# A minibinder on a phosphoglycerate mutase family protein

The binder covers a surface of helices and loops on its target, a phosphoglycerate mutase family protein, where aromatic side chains lie among charged ones. It is a 63-residue minibinder with two helices joined by a loop.

Target sequence: MYLSCPHYLPLCREAHTSPDHAWRPPMLGGMGAPERIFMIRHGQSAANADTSIYNRVPDYRIPLTDSGVEQARIAGEDLRRKLDGEQVCVYVSPYLRAYQTLEAMNLGPLIERVIEEPRLREQDWANFQIAGEIEDQKELRNLYGHFFYRFREGESGSDVYDRVSSFMETLYRHWQKPTYAPNTLLVTHGLTMRLFCMRWFHWTVEYFESLNNPDNAELRTLIKNDDGQYSLDVPFSQWVPREVDDSVLHAPRMRF

Starting binder: MRKLTKEEFEDTLRYMQRFYDRFVENADDGDYDPEEIEQFARYFERQKRLLIEHYEKQQEEQQ

Predicted complex (target, then binder):
């Protein structure tokens, strides 16, 4: 029998779960779920440091800075301590900066396998970006909202949400394999991390749109708790516009 | 304020509607509870209205 979203467990921190007649998705199998799912945003890229690089280099080829490599090395040391000898299955975005982040983390023998996963790539802004036009598009995105705004010839946040949903189905199947490691690592991008969590926890679009990116090379962890559900170790910070104290309207400021 | 091209407006509206239709159809399989579906529907209708109103106001100002 086909399930609409097998193995999906909506975990919302502090959210009310309806105990009465609410339908709940099937629980993950007891043997088919990792103890932890780590997600890391790539280290500082040349584009994070200077957006003019979009004029010269396609996004997927933009490399880490030296600082980005160092950030990734430090994150790798931290992850090795958290793993404490346990192995990890790695899924890495095909973008150069994600591969460089994984390489610099230097996880060595703790890696059971590495899978290149195109669904973990960043939102596509189109290959021919001009630095001045990036700011124009960001302004339009703030107006339309980060979830539905579609870059011309690129993707919207909702497109990324869809491919992350597809990827979760693949993860669920991989987790059923007896040889799968006790931990999963996703090496990916800021927007993709937030949308992965949005899909996993059933966050509202407004909440997703309120979130800042994690910092470069910042780790987030979904930790399996005793009841088999997962919780996020550290919440993402929320963007709060700085304004004079006159607003009593709680409509998201990303609109008009 | 940045101006929307007609193509950008029409593409955004079309893809928003496609996503919403798929979300509602898939939610019928019980993946989301009714409150979650309603919250998303309210967000969708609000964003659609704001997009249309912004574009129409922009077109009037170009007159």
């Amino acid at each position: 029998m086909y399930l609409s979203c097998p193995h999906y467990l909506p975990l919302c921190r502090e959210a009310h779960t309806s105990p009465d007649h609410a339908w709940r998705p099937p629980m993950l199998g007891g043997m088919g779920a990792p103890e932890r799912i780590f997600m890391i945003r790539h280290g500082q890229s040349a584009a994070n440091a200077d957006t003019s690089i979009y004029n010269r280099v396609p996004d997927y080829r933009i490399p880490l800075t030296d600082s980005g490599v160092e950030q990734a090395r430090i994150a790798g040391e931290d992850l090795r301590r958290k793993l404490d000898g346990e192995q990890v299955c790695v899924y890495v975005s095909p973008y150069l900066r994600a591969y460089q982040t994984l390489e610099a983390m230097n996880l060595g023998p703790l890696i059971e396998r590495v899978i290149e996963e195109p669904r973990l790539r960043e939102q596509d802004w189109a290959n021919f970006q001009i630095a001045g036009e990036i700011e124009d598009q960001k302004e339009l995105r703030n107006l339309y909202g980060h979830f539905f705004y579609r870059f011309r010839e690129g993707e919207s946040g909702s497109d990324v949400y869809d491919r992350v949903s597809s990827f979760m189905e693949t993860l669920y199947r991989h987790w059923q394999k007896p040889t799968y490691a006790p931990n999963t690592l996703l090496v990916t991008h800021g927007l993709t991390m937030r949308l992965f969590c949005m899909r996993w926890f059933h966050w509202t679009v407004e909440y997703f749109e309120s979130l800042n990116n994690p910092d470069n090379a910042e780790l987030r962890t979904l930790i399996k708790n005793d009841d088999g559900q997962y919780s996020l170790d550290v919440p993402f910070s929320q963007w709060v516009p700085r304004e004079v104290d006159d607003s009593v309207l709680h409509a998201p400021r990303m609109r008009f | 304020m940045r101006k929307l091209t007609k193509e950008e407006f029409e593409d955004t509206l079309r893809y928003m509607q496609r996503f919403y239709d798929r979300f509602v159809e898939n939610a019928d399989d019980g993946d989301y509870d009714p409150e979650e579906i309603e919250q998303f529907a309210r967000y969708f209708e609000r964003q659609k209205r704001l997009l249309i109103e912004h574009y129409e106001k922009q077109q009037e100002e170009q007159q």

Every structure and effect described here comes from computational prediction, and binding was never measured. Each round mutates the baseline, the best binder so far. Mutations come in groups, so no outcome can be assigned to one alone.

## The second helix and the connecting loop

Round 1 combines p.Glu7Tyr, p.Phe9Ile, p.Asp29Arg and p.Tyr43Phe, and is predicted to weaken binding greatly. Of these binder residues, only Tyr43 has steady contacts, resting against the target's Phe148, Val205 and Glu206 and hydrogen bonding to Glu209. Phenylalanine lacks the hydroxyl for that bond, but the variant has no reliable placement, so the cause is uncertain.

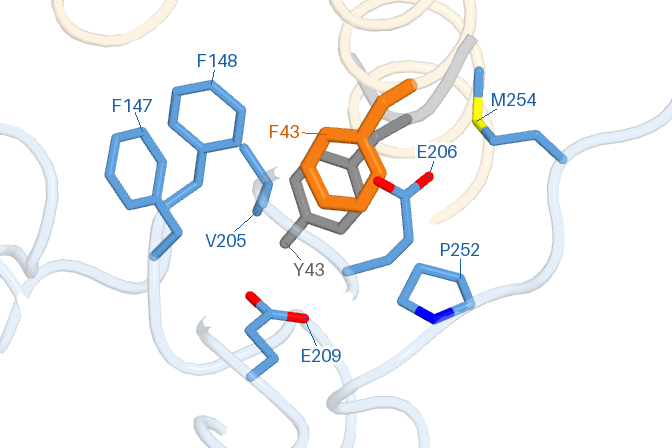
The p.Tyr43Phe mutation near target Phe148, Val205 and Glu209, with the old side chain gray, the new one orange and target residues blue. Throughout, dashed lines are the polar contacts of just the one model drawn; the description keeps to bonds found in a majority of the models.

In round 2, p.Glu7Arg, p.Glu8Tyr, p.Asp31Phe and p.Leu51Asn are predicted to destabilize the complex severely. They remove the binder's salt bridge from Asp31 to target Arg199 and put a polar amide where its Leu51 meets target Tyr144. No dependable binding geometry emerges, and the starting design stays the baseline.

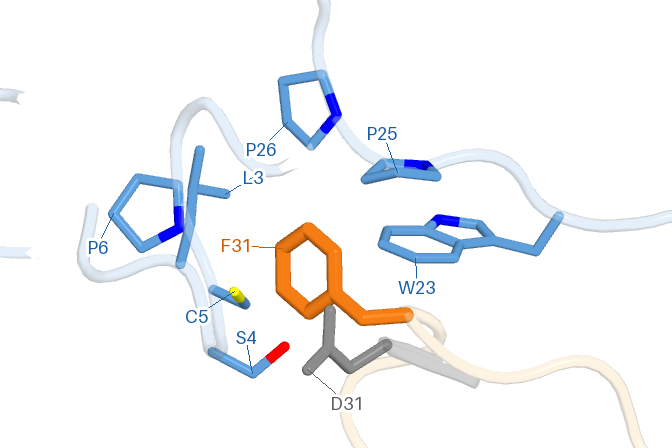
The p.Asp31Phe variant laid onto the earlier pose, near target Trp23, Pro25 and Pro26.

Round 3 pairs p.Gln39Ser with p.Leu51His, and is predicted to strengthen binding. The binder's Gln39 only grazes target Thr204, whereas serine sits against it and hydrogen bonds to Glu206 and the Val205 backbone. A short polar side chain probably allows a closer approach. Binder His51 keeps the contact with target Tyr144, and the binder shifts, giving up its salt bridge to target Arg199. Both mutations enter the baseline.

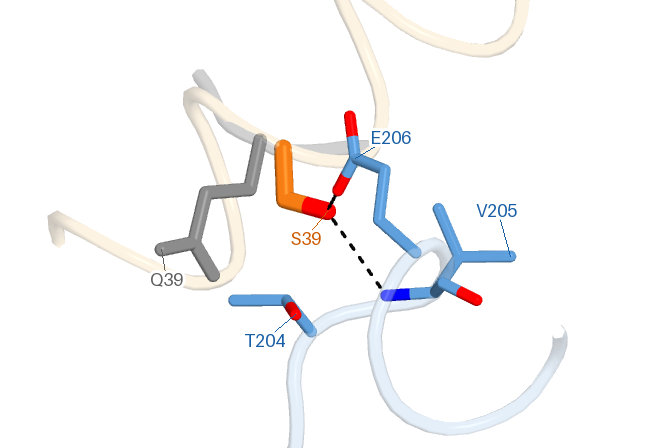
The p.Gln39Ser mutation beside target Thr204, Val205 and Glu206, with the old binder laid onto the new pose.

A large weakening of binding is predicted in round 4, for p.Glu35Lys with p.Glu36Asp. In the baseline, binder Glu35 touches target Thr204, and binder Glu36 hydrogen bonds to target His202. Lysine reverses the first charge, while aspartate may be too short to make the bond. The variant cannot be placed with confidence.

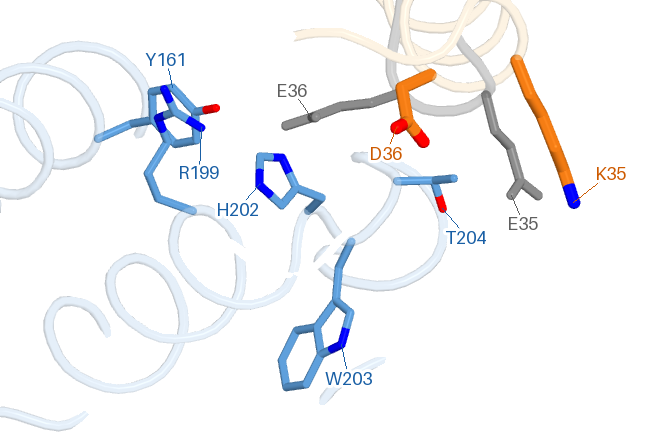
The p.Glu35Lys and p.Glu36Asp variant laid onto the earlier pose, near target His202 and Thr204.

## The amino terminus and the helical face

Round 5 introduces p.Arg2Leu, p.Asp31Phe, p.Phe40Met and p.His54Tyr, which are predicted to stabilize the complex. The binder's Arg2 lies near target Arg152, so leucine plausibly relieves a repulsion while reaching target Gln137. As the pose shifts, flexible binder Met40 trades the target's Tyr161 and Met198 for Phe148, keeping Phe147 and Val205. Binder Phe31 meets target Trp23, and binder Tyr54 lies on target Leu140 instead of Leu143 and Tyr144.

All four are carried forward. Since p.Asp31Phe also appears in round 2, its effect evidently needs to be read alongside its companions.

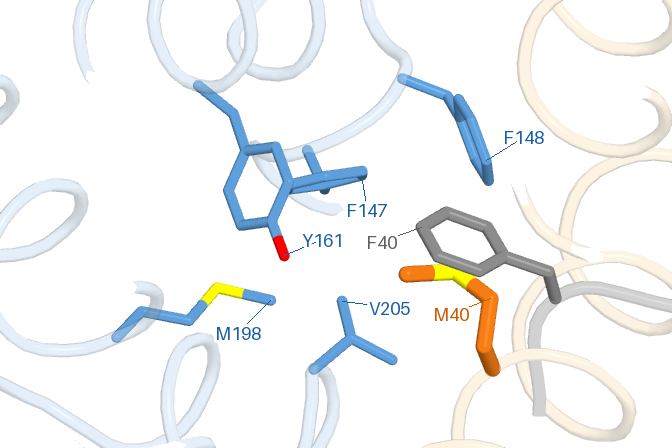
The p.Phe40Met mutation among target Phe147, Phe148, Tyr161, Met198 and Val205.

With p.Leu4Trp and p.Arg46Tyr, round 6 leaves predicted binding essentially unchanged. Neither old side chain has a steady partner. Binder Trp4 brushes target Tyr149 and Arg152, and binder Tyr46 hydrogen bonds to the target's Ala251 backbone. Extra contacts need not bring a gain, and the baseline stands.

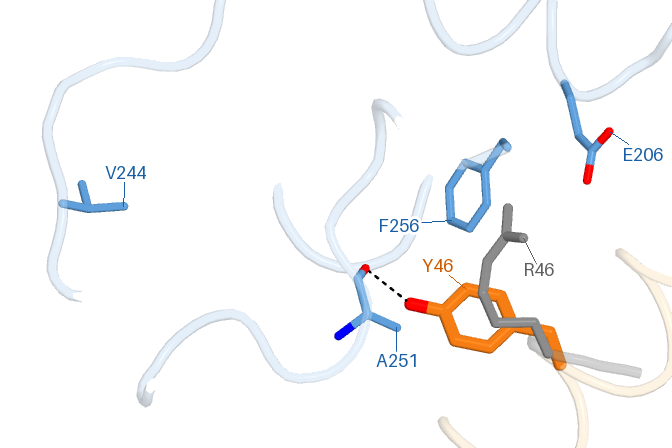
The p.Arg46Tyr mutation near target Glu206 and Ala251.

Round 7 tests p.Tyr32Lys, p.Glu36Tyr, p.Phe44Trp and p.Arg46His, and the set is predicted to weaken binding. Binder Tyr36 still touches target His202, but its hydrogen bond goes to target Tyr161. In the binder, Lys32 makes only glancing contact, His46 has no steady partner, and Trp44 stays on target Phe148. The pose moves and binder Ser39 loses its bonds to target Glu206, perhaps because of the bulkier rings nearby.

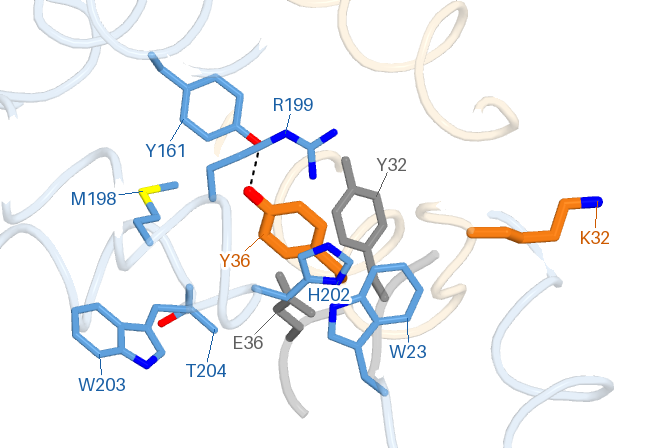
The p.Glu36Tyr and p.Tyr32Lys mutations near target Trp23, Tyr161 and His202.

For round 8, p.Glu36Asp, p.Gln47Ser, p.His51Arg and p.Glu53Arg are predicted to destabilize the complex sharply. The binder's link to target His202 is shortened again, and its Gln47 and His51, both against target Tyr144, are replaced. No credible pose results. Two heavy losses now share p.Glu36Asp, which casts suspicion on it without isolating it.

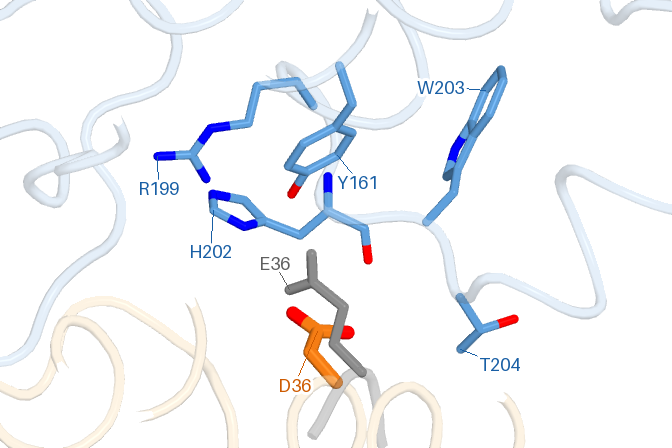
The p.Glu36Asp mutation near target Arg199, His202 and Thr204.

Round 9 brings p.Lys3Glu, p.Tyr43Val, p.Arg46Val and p.His51Tyr, with little predicted effect on binding. Binder residue 3 bonds to target Arg152 through its backbone, which survives the charge reversal. Binder Val43 loses tyrosine's hydrogen bonds but still covers target Phe148 and Val205, suggesting that nonpolar contact matters more here than the hydroxyl. Binder Tyr51 keeps a ring on target Tyr144, and binder Val46 remains unengaged. None is retained.

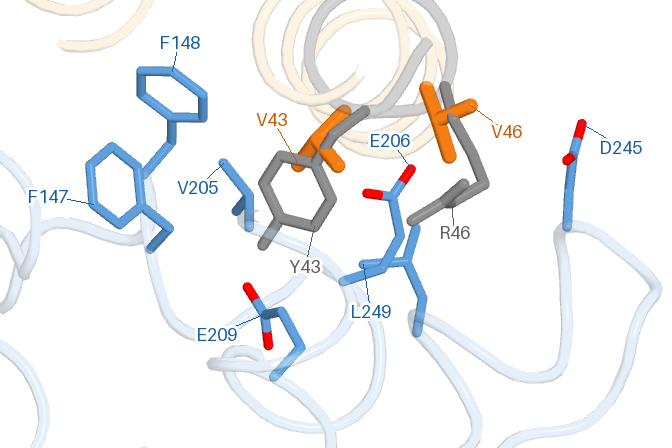
The p.Tyr43Val and p.Arg46Val mutations near target Phe148, Val205, Glu206 and Glu209.

Predicted stability holds level in round 10, with p.Arg18Asp and p.Tyr32His. Binder position 18 has no steady partner with either charge, and either ring at binder position 32 only skims the target's Tyr161, Arg199 and His202. The baseline is kept.

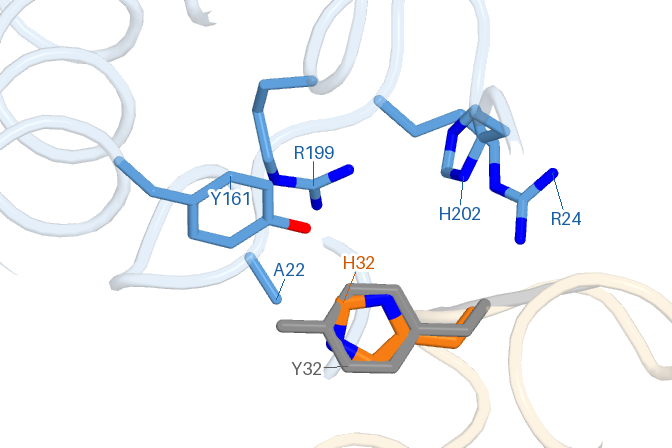
The p.Tyr32His mutation near target Tyr161, Arg199 and His202.

## Around target Phe148

Round 11 applies p.Tyr43Phe, p.Phe44Thr, p.Gln47Phe and p.Leu50Met, and is predicted to weaken binding drastically. Binder positions 43, 44 and 47 all touch target Phe148 in the baseline, while 50 touches target Leu249. Removing a ring at 44 and adding one at 47 could spoil that fit, though no trustworthy structure is available to show it.

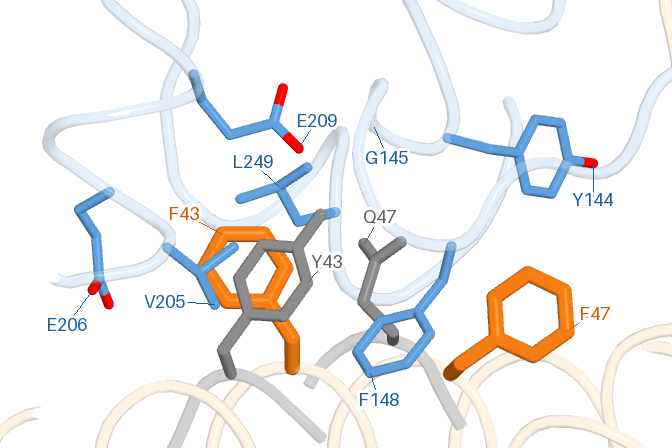
The p.Tyr43Phe and p.Gln47Phe mutations near target Tyr144, Phe148 and Val205.

In round 12, p.Tyr15Lys and p.Tyr43Trp are predicted to stabilize the complex. Binder Trp43 keeps the target's Phe148, Val205 and Glu209, gives up Phe147, reaches Leu249 and hydrogen bonds to Glu206 instead of Glu209. An indole offers a broad nonpolar face and a hydrogen bond donor, which seems to suit this mixed patch. Binder Lys15 stays against target Arg150 despite their like charges, making it the less obvious contributor. The pair joins the baseline.

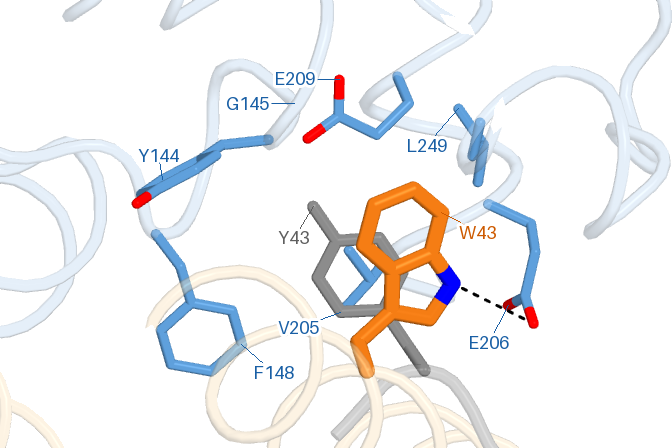
The p.Tyr43Trp mutation among target Phe148, Val205, Glu206, Glu209 and Leu249.

## The first helix and the margins

Round 13, p.Glu8Trp with p.Glu61Leu, is predicted to leave binding about as it is. Binder Trp8 exchanges a salt bridge with target Arg152 for contact with the target's Gln137, Phe151 and Arg152, plus a hydrogen bond to the Arg150 backbone. Binder Lys3 loses its bond to target Arg152, so gains and losses may cancel. Binder position 61 stays free, and neither mutation is adopted.

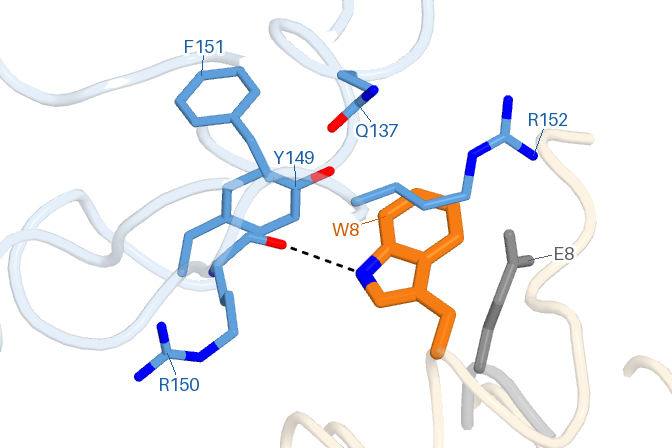
The p.Glu8Trp mutation near target Gln137, Arg150, Phe151 and Arg152.

No appreciable change in stability is predicted for p.Arg22Glu and p.Asp29Ser in round 14. The binder's salt bridge from Arg22 to target Asp162 becomes a pairing of like charges, while its position 29 remains without a steady partner. The contacts do not explain this tolerance, and the baseline stays.

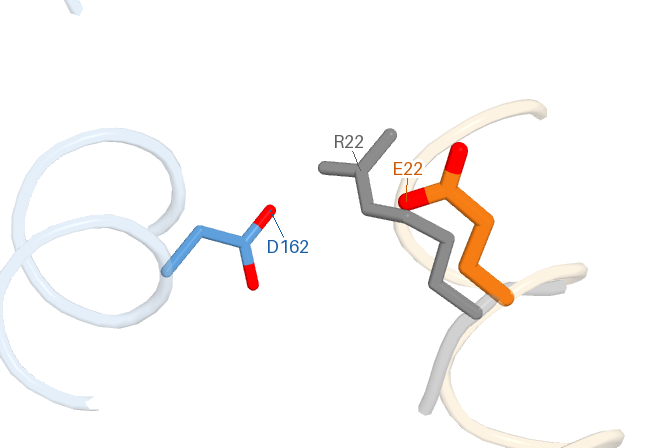
The p.Arg22Glu mutation beside target Asp162.

Round 15 combines p.Met16Leu and p.Phe31Met, which are predicted to destabilize the complex greatly. Binder Met16 rests on target Phe148, whereas binder Phe31 now only brushes target Arg199 and His202. Branched leucine may fit the ring less well than flexible methionine, but the variant has no reliable pose to confirm this.

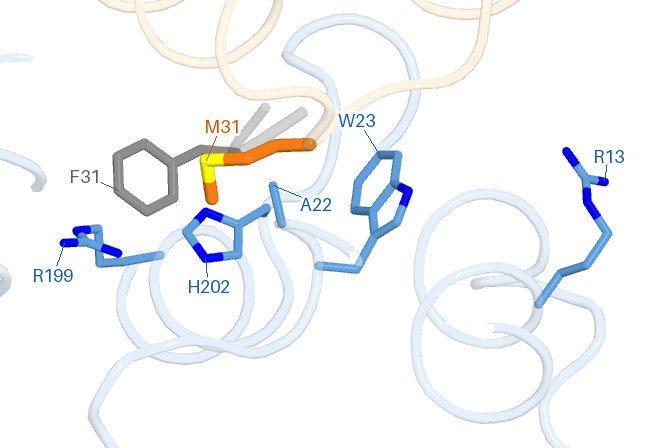
The p.Phe31Met mutation near target Trp23, Arg199 and His202.

In round 16, p.Asp28Asn and p.Arg49Asn make no clear difference to predicted binding. Binder position 28 has no steady contact, and binder Asn49 loses only arginine's faint touch on target Asp246 and His250. Both are left behind.

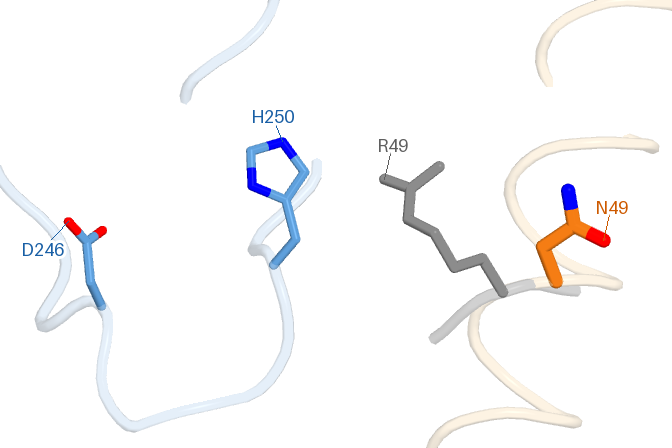
The p.Arg49Asn mutation near target Asp246 and His250.

## Beside target Tyr144

Round 17 makes p.Asn26Ala and p.Gln47Ala, and is predicted to strengthen binding. Binder Ala47 keeps glutamine's contact with target Phe148 but lets go of target Tyr144, while binder Leu50 gains target Leu143 and binder Leu2 gains target Leu140. A small nonpolar side chain may let the surfaces settle together. Binder Ala26 has no steady contact, though alanine could support its helix. Both mutations are kept.

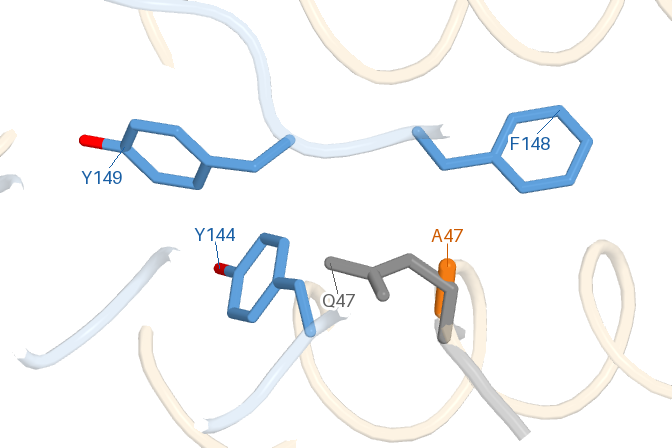
The p.Gln47Ala mutation near target Tyr144, Phe148 and Tyr149.

## What this surface favors

The round 17 design is the best overall. It has a confidently modelled interface and is predicted to bind far more strongly than the start.

Final binder: MLKLTKEEFEDTLRKMQRFYDRFVEAADDGFYDPEEIESMARWFERAKRLHIEYYEKQQEEQQ

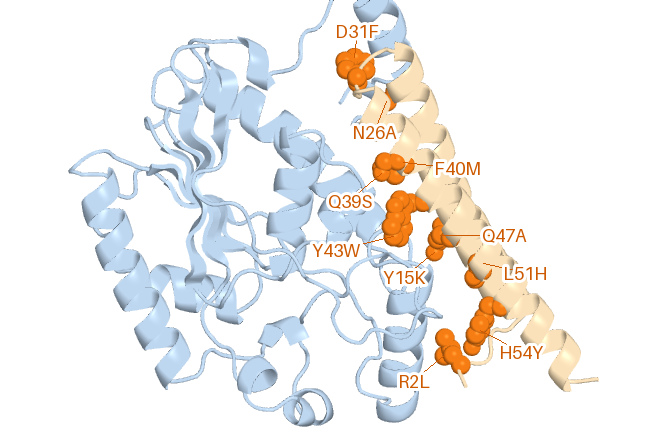
The final complex, with the target pale blue, the binder pale orange and side chains that differ from the start as orange spheres.

The predictions favor a nonpolar core around the target's Phe147, Phe148 and Val205, supplied by binder Met16, Phe19, Met40, Trp43, Phe44 and Ala47. Large side chains form most of it, with a small one at 47. Beside it, the target's Leu140, Leu143 and Tyr144 are covered by binder leucines at 2 and 50 and rings at 51 and 54.

At the polar rim, the predictions favor a short hydroxyl side chain at binder position 39 for target Glu206 and the Val205 backbone, and a full-length glutamate at 36 for target His202. Binder positions 18, 22, 28 and 49 appear tolerant.

Although each was tested only in combination, the predictions argue against shortening binder Glu36, swapping its Met16 for leucine, taking the ring from 44 or 51, or placing phenylalanine at 43 or 47.